# Designing Against a Tryptophan, a Row of Prolines and One Arginine

How does a small helical protein hold on to a surface that is mostly greasy, but broken up by a positive charge and exposed backbone? That is the problem posed by this site on NADH-cytochrome b5 reductase from the fungus *Pyricularia*. The binder is a 70-residue minibinder. Every structure here, and every gain, loss or tie, is a computational estimate, not a laboratory measurement.

Target, NADH-cytochrome b5 reductase: MFPSLFRLASPFDPRLQVQICRLATKANATVLPRTVNEQLSISKMAQSGKKAFGTSPIPPANMASLKLQSAEMVNHNTKRLRFEFPDSEATSGLALTQATLALAFPNGGWIPAPRPYTPVSTPTQKGFIEYLVKLYPNGKGSGTLHSLQPGQSMRFMPIPVGMYRHNAEKHNQVAMIAGGAGITPMYTFARSLLADPADRTKLTLIWGVNEPKDLFLKDEFLQMEKDHPDRFRSVFAISKTDGGEEVPEGYKKGYISPEMLKEVGVQKVDGLKVLVCGPPPFENALLKGKEGGVLGAMGFKKADIHQF

Starting binder: GFEELLEKARKLYRESGDEELNKLIEEFERIYEYLKKNYPKLSPEEREEKREEFGSRYAALLLEIKALQR

Predicted structure:
């Protein structure tokens, strides 16, 4: 089993992935863009130095080694890591919700522990990129990121994962179903969509975690509800109850089920898109099995669902 | 280990005939075996360069495998 990289298999653009891989071997290093205008645009952007990740389709030129500017614990096991760009006027160059692969080298060794992370800073942010990184027990990638000190660097590679393109004419409602650290693409998506005054899409977040202290973006989502009461609401589900502790009022108890989703108004209807992100067991429960998981049992089809 | 990864990649190569995958396998194996033997002997600058090369090759191989598993 590929323990930490199963997330890389989620919604790849096969043509983009093949192009990246071919260019990594140098066998296709001279592949030309499709049009003259595309060539000029790519060349101009690369020469401007305005993007932290290179616009070249050729690794490693599309990678960046970024210096840690600051690190702050946001709860008992999650850090906000800010990596500065060498050019304070540069943006990342990533698409909204696009993930990056952190190429961590645990304990100063040569064996990488690559891990995907979706930035929580927007693609328009100048000068830095931010991540929220949960520390997993014995996690070599997350452990390496948590041990970084300001001034040390980490190498990131943009990957063709998490690039959900919202179509407000086709989908006037979006249900975002997140488990644990899978919340990060949902947060960035919701921030971007709610900031657009012309958009009318209604968003429902369902965020499942083990314990209430794991809700490291709860205050941010509650503020979104306050700022956009007609467009956004959030539901927090707590699955761990084996310690005898009560689940506080206002939380849903247990794993996400068809009954829980129906209670919060998530049902298969025209115009509803479902976004899913979480650890593999969480996503398997929602998407896999004889009936296609929780969502399949509720009648959702592949075309209704985007898996980050 | 990377033995399971390489076996999976070789199986996909046999099934697909994708010569780019085969080149990725060969490049990955070469740098992997080189580092397995030589990493402690490298200077700090050489270690950084080779780690980045190996990490890049590893990531490229993983992405190609995932692209072909459909």

On the target, W110 and F105 offer broad aromatic faces, I111, P112 and P114 continue the nonpolar surface, and M157, P160 and V161 form another greasy stretch. Between them sit R155, which is positively charged, and the loop glycines G108 and G109, whose backbone can form hydrogen bonds.

The starting binder meets this surface mainly with two helices. On helix 2, Y32, L35, K36 and Y39 gather around W110. On helix 3, R51 reaches F105 and W110, E52 pairs with R155, F54 and Y58 cover the prolines, and A59 and L63 lie near M157. Each variant below is compared with the baseline, the best design up to that point.

## 1. E20R

This variant replaced an acidic residue on helix 2 of the binder with a basic one. E20 had no lasting contact with the target. The change was predicted to stabilize the complex, so R20 joined the baseline. R20 itself only grazed the target's P57 and I58. The binder also shifted, bringing A60 to P59, L63 to P160 and K66 to I159. The slight contacts at position 20 don't explain the gain on their own.

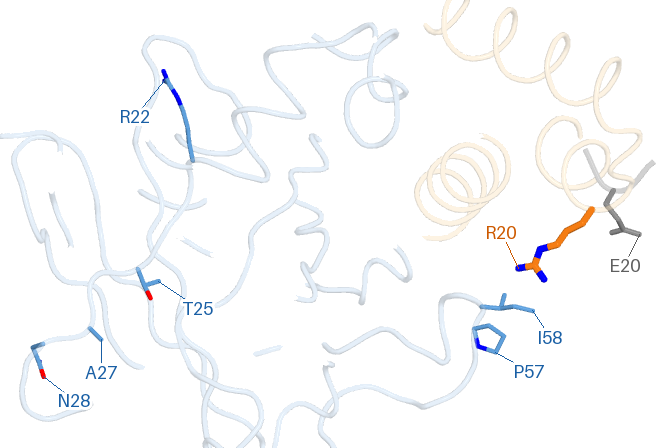
Close-up of E20R near the target's P57 and I58, with the old side chain in gray, the new one in orange and the target's residues in blue. Here and below, any dashes link polar atoms that lie close in one sampled model; the text goes by what most predictions agree on, which may be fewer bonds.

## 2. F2P/R51K

Two changes came together here. F2, on helix 1, made slight contact with the target's I111. R51, on helix 3, lay against F105 and W110, and its side chain hydrogen-bonded to the backbone of G108. The pair was expected to enhance affinity by a large margin, and both changes were carried forward. P2 rested more firmly on I111, while K51 kept both aromatic contacts and bonded to the backbone of G109 instead. Some contacts from A59 and L63 were lost as the pose shifted. The variant can't say which change mattered more.

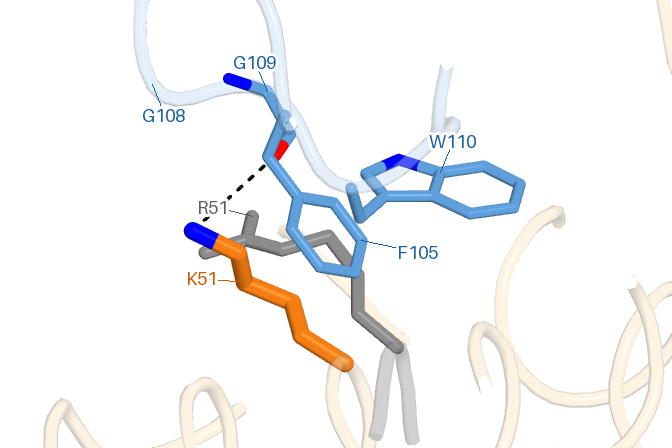
Close-up of R51K beside the target's F105, G108, G109 and W110.

## 3. R20E/K66R

This variant restored the acid at position 20 and swapped one basic residue for another at 66. In the baseline, R20 had no steady partner and K66 touched the target's F6. Predicted affinity was essentially unchanged, and the baseline stayed as it was. E20 now met V18 and R22 of the target, and R66 brushed P116. An acid near R22 is a reasonable charge match, but the binder had settled into a different pose, so the result says little about either position.

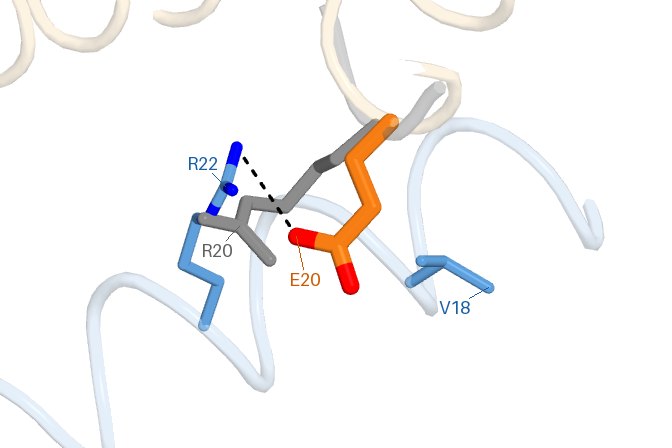
Close-up of R20E near the target's V18 and R22, with the old binder laid onto the new pose.

## 4. K51E/E64K

Here two charges were reversed on helix 3. K51 lay against F105 and W110 and bonded to the backbone of G109, while E64 lightly touched L8 of the target. The variant was predicted to destabilize the complex severely, and the baseline was kept. E51 still touched both aromatic residues but no longer bonded to the glycine backbone. K64 found no steady contact, and L63 lost M157. The missing backbone bond probably contributed, though the two changes can't be separated.

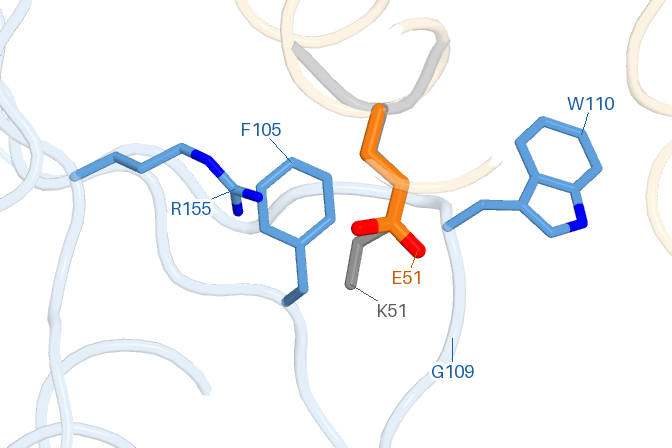
Close-up of K51E near the target's F105, G109, W110 and R155, with the old binder laid onto the new pose.

## 5. L35Y/L63R/K66Q

Three contact residues changed at once. L35 lay against W110, L63 against M157 and K66 against F6. Together, the changes were expected to reduce affinity sharply, and none was adopted. Y35 still covered W110. R63 touched M157, I159 and P160, and its side chain bonded to the backbone of P57, while Q66 skimmed I159 and V161. K51 lost its bond to G109. One plausible cost is the placing of a charged arginine among nonpolar residues, where extra contacts need not mean better binding.

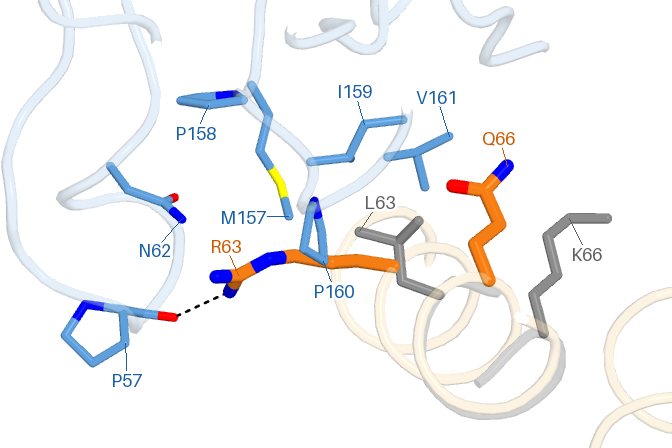
Close-up of L63R and K66Q around the target's P57, M157, I159, P160 and V161.

## 6. A60K/E64Y/A67I

This variant enlarged two alanines and replaced an acid with an aromatic residue. A60 lightly touched P59, E64 lightly touched L8, and A67 had no steady contact. The outcome was predicted to be a tie, leaving the baseline in place. K60 reached P59 and P60, I67 reached P160, and Y64 contacted nothing consistently. Nearby, A59, L62 and L63 all gained contacts. Why this larger interface brought no predicted benefit isn't clear from the contacts.

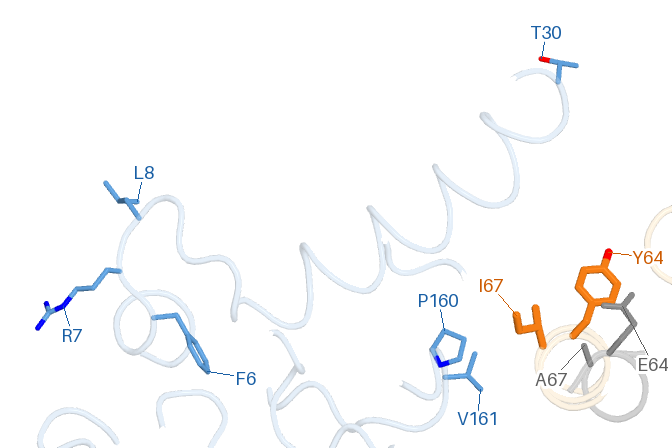
Close-up of A67I and E64Y around the target's F6, L8, P160 and V161.

## 7. K51R

This single change put arginine back at position 51, where lysine touched F105 and W110 and bonded to the backbone of G109. It was predicted to neither help nor harm, so K51 remained. R51 kept the aromatic contacts and bonded to the backbone of both G108 and G109. The likeliest reading is that either long, positively charged side chain can do this job.

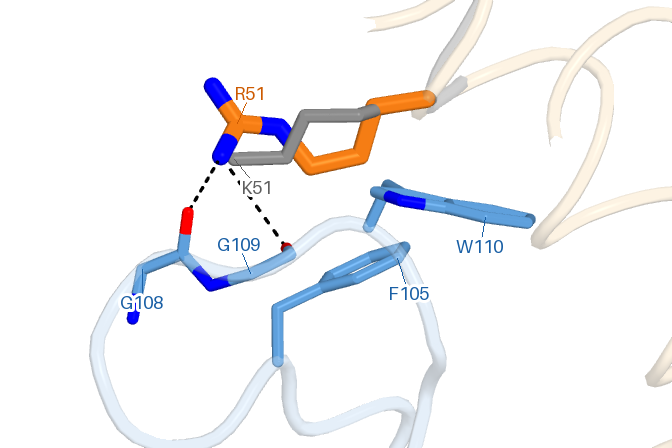
Close-up of K51R beside the target's F105, G108, G109 and W110, with the old binder laid onto the new pose.

## 8. P2A/R20Y/L63I

The three changes fell on three different parts of the binder. P2 rested on I111, R20 had no steady contact, and L63 lay against M157. Predicted affinity held level, and the baseline went on unchanged. A2 touched I111 only lightly, and Y20 still found no lasting partner. I63 reached L101, M157 and P160. Isoleucine is nonpolar like leucine, which may be why this patch accommodated it, although gains and losses could be cancelling out.

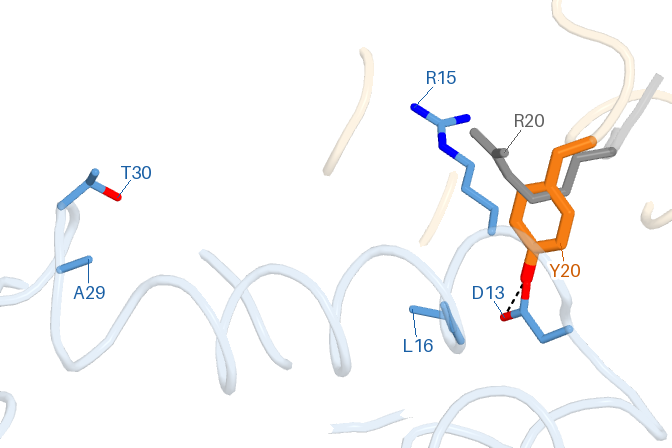
Close-up of R20Y near the target's D13, R15, L16, A29 and T30.

## 9. E48Q

This change removed a negative charge from helix 3, where E48 slightly touched the target's R155. The variant was expected to bind about as well as the baseline, which was retained. Q48 lost the contact, but R155 was not abandoned: the backbone of E52 and the side chain of S56 both formed hydrogen bonds to it. A59 also met L103. The charge at position 48 was probably of little use, given how lightly E48 touched R155.

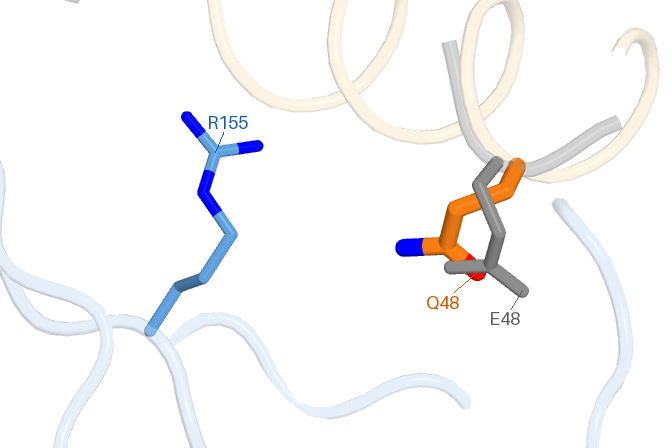
Close-up of E48Q near the target's R155.

## 10. A59I

Here a small residue facing the target became a bulky one. A59 made light contact with L101 and M157. The change was predicted to destabilize the complex, and alanine was kept. I59 touched more of the target, lying against P59, L101, L103 and M157. The added bulk may have crowded a place that suits a small side chain, as the binder shifted.

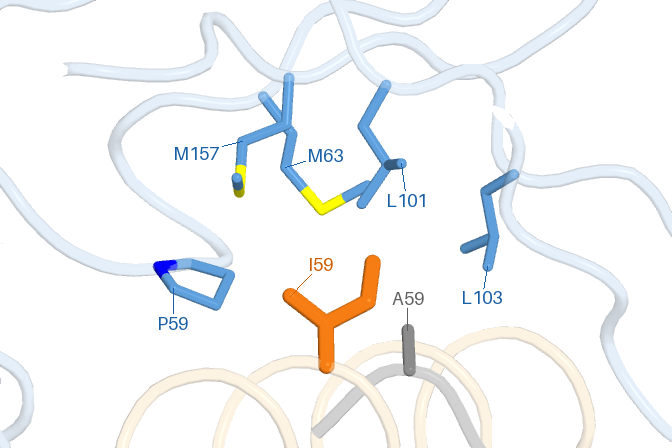
Close-up of A59I among the target's P59, L101, L103 and M157.

## 11. Y58E

This variant exchanged an aromatic residue for an acidic one. Y58 lay across the target's P112 and P114. The change was expected to reduce affinity drastically, so Y58 stayed. E58 still touched both prolines, so the loss was not a simple matter of missing contact. A charged side chain is probably a poor substitute for an aromatic ring on this nonpolar surface.

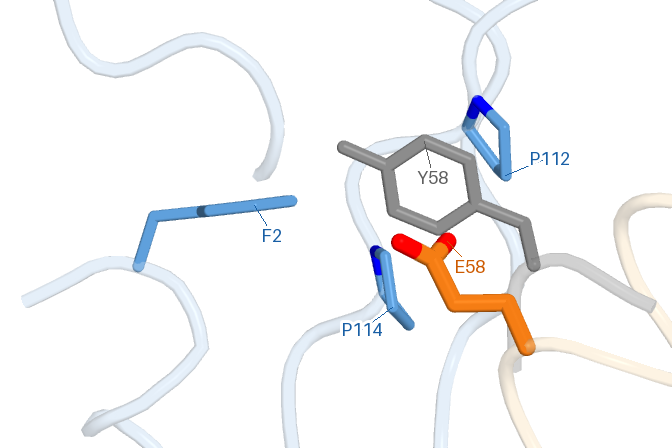
Close-up of Y58E beside the target's P112 and P114.

## 12. L35M/L63V/A67I

Three nonpolar residues gave way to other nonpolar residues. L35 lay against W110, L63 against M157, and A67 had no steady contact. Together they were predicted to stabilize the complex, and all three entered the baseline. M35 kept W110, V63 met M157 and P160, and I67 reached P160 and V161. L62 also gained L101, and R70 gained V161. The broader nonpolar contact fits the improvement, but no single change can claim it.

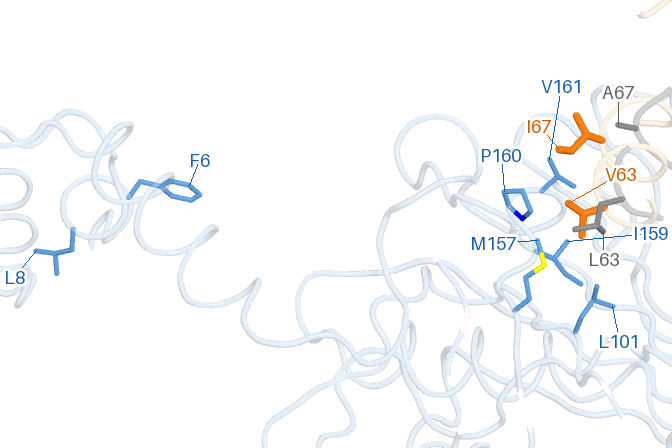
Close-up of A67I and L63V around the target's L101, M157, P160 and V161.

## 13. M35H/E52D/S56N

This variant altered the new M35, which lay against W110, along with E52, which formed a salt bridge with R155, and S56, which lightly touched several residues including P59 and R155. It was predicted to weaken the complex, and the baseline held. H35 still met W110, and D52 kept the salt bridge. N56 touched only P59, and K51 lost its bond to the backbone of G108. Histidine's greater polarity may suit W110 less well than methionine, but the contacts give no firm explanation.

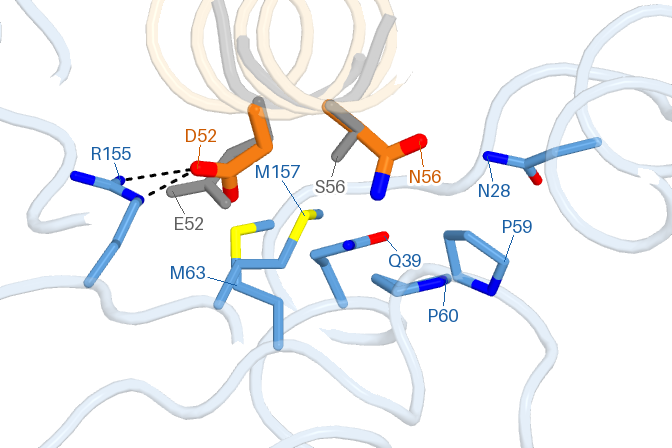
Close-up of S56N and E52D near the target's P59, P60, M63 and R155, with the old binder laid onto the new pose.

## 14. Y32F/K51N/E52R

Y32 lay against W110. K51 touched F105 and W110 and bonded to the backbone of G108 and G109, and E52 formed a salt bridge with R155. Changing all three was expected to reduce affinity, and none was carried forward. F32 kept W110, but N51 lost both glycine bonds. R52 stayed beside R155, with a hydrogen bond from its backbone, but the salt bridge was gone. Placing two positive charges together is a likely part of the cost.

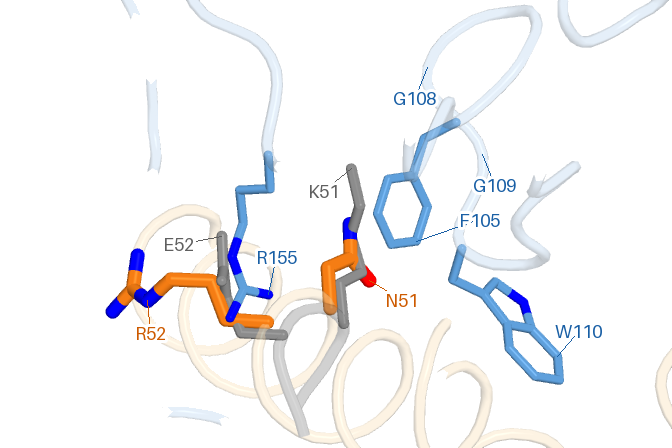
Close-up of K51N and E52R near the target's F105, G108, G109, W110 and R155.

## 15. Y32W/F54M/I67L

Y32 touched W110, F54 bridged W110 and P112, and I67 lay against P160 and V161. This combination was predicted to destabilize the complex, leaving the baseline untouched. W32 gained I111 while keeping W110. M54, however, held only P112, and L67 only V161. Losing the aromatic ring at position 54 may have hurt, though the three changes can't be judged separately.

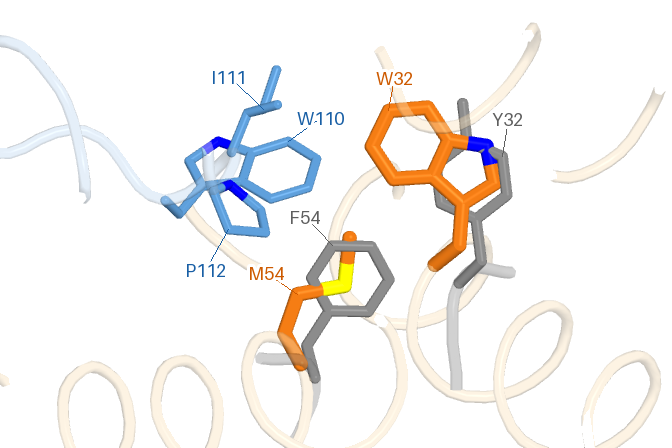
Close-up of F54M and Y32W around the target's W110, I111 and P112.

## 16. M35R/Y39G

Both altered residues, M35 and Y39, lay against W110. Affinity was predicted to fall, and the baseline was retained. R35 still touched W110, but G39 touched nothing. Y32 and K36 also lost W110, and F54 lost P112, while R20, K23 and L24 picked up contacts around P57 and I58. Glycine has no side chain to cover the tryptophan, which probably contributed to the loss.

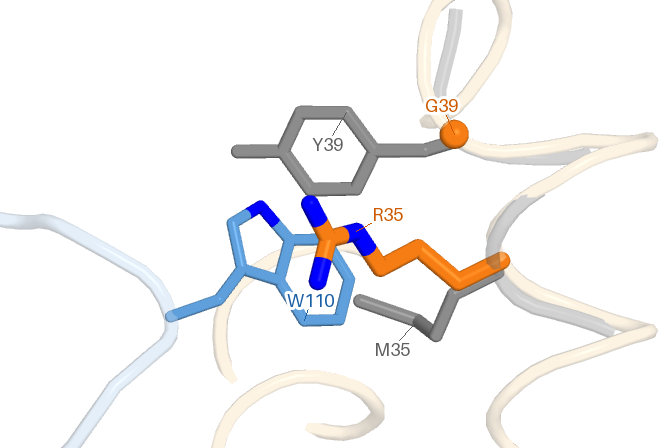
Close-up of M35R and Y39G beside the target's W110, with the old binder laid onto the new pose.

## 17. K36E/A59D

This variant introduced two acids. K36 lay against W110, and A59 lightly touched L101, L103 and M157. The pair was expected to weaken binding, and neither change was accepted. E36 still met W110, and D59 touched P114 and M157, but K51 lost its bond to the backbone of G108. A charge at position 59, facing mostly nonpolar residues, is one likely problem.

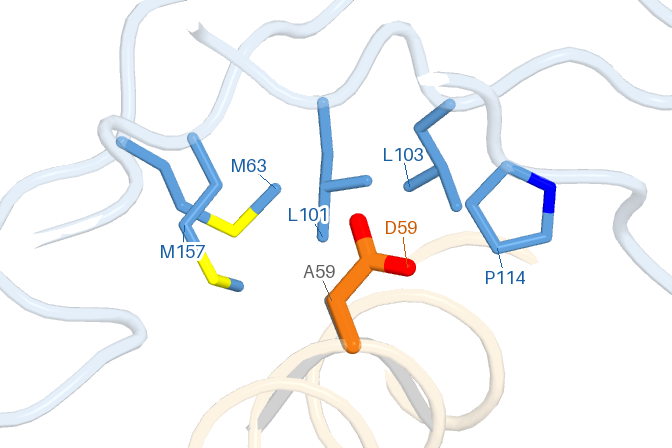
Close-up of A59D near the target's L101, L103, P114 and M157, with the old binder laid onto the new pose.

## The best design

The best design was the one that emerged from L35M/L63V/A67I. It also carries E20R, F2P and R51K, and is predicted to bind far better than the starting binder.

Final binder: GPEELLEKARKLYRESGDERLNKLIEEFERIYEYMKKNYPKLSPEEREEKKEEFGSRYAALLVEIKILQR

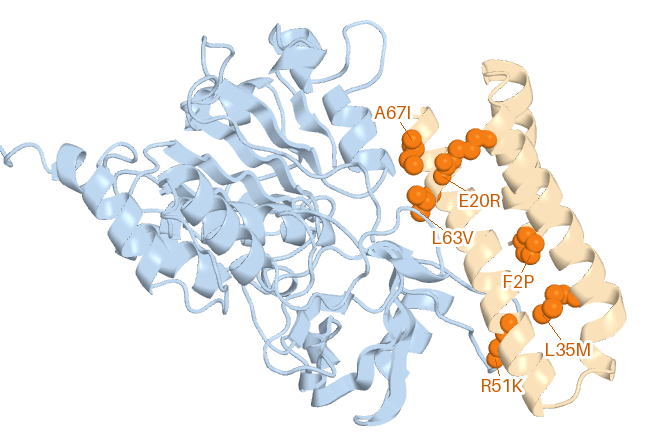
The whole final complex, with the target in pale blue, the binder in pale orange and the side chains that differ from the start as orange spheres.

## What this target wants from a binder

The predictions favor a broad, mostly nonpolar cover over W110. In the best design, Y32, M35, K36, Y39, K51 and F54 share that work. Leucine and methionine both served at position 35, while tyrosine, histidine and arginine appeared there only in weaker combinations. Keeping aromatic residues at 39 and 54 is sensible, though neither was tested alone.

Position 51 favors a long, positively charged side chain that can touch F105 and W110 and also bond to the glycine backbone. Lysine and arginine were predicted to be equivalent, while glutamate and asparagine appeared in losing combinations. At position 52, glutamate's negative charge suits R155. Aspartate kept the salt bridge, yet its combination still lost, so charge alone may not be enough.

The clearest single-change lessons are at 58 and 59. Tyrosine is strongly favored over glutamate against P112 and P114, and alanine is favored over isoleucine in the neighboring spot. Farther along helix 3, leucine, isoleucine and valine were all workable at 63, and isoleucine at 67 belongs to the best design. Arginine at 63 is best avoided, with the caution that it was tested only in company.

Positions 20 and 48 touch the target little. Position 48 tolerated the loss of its charge, while the gain from R20 remains unexplained. Above all, more contact did not reliably mean a better prediction: the side chain's size and charge also had to suit the surface it met.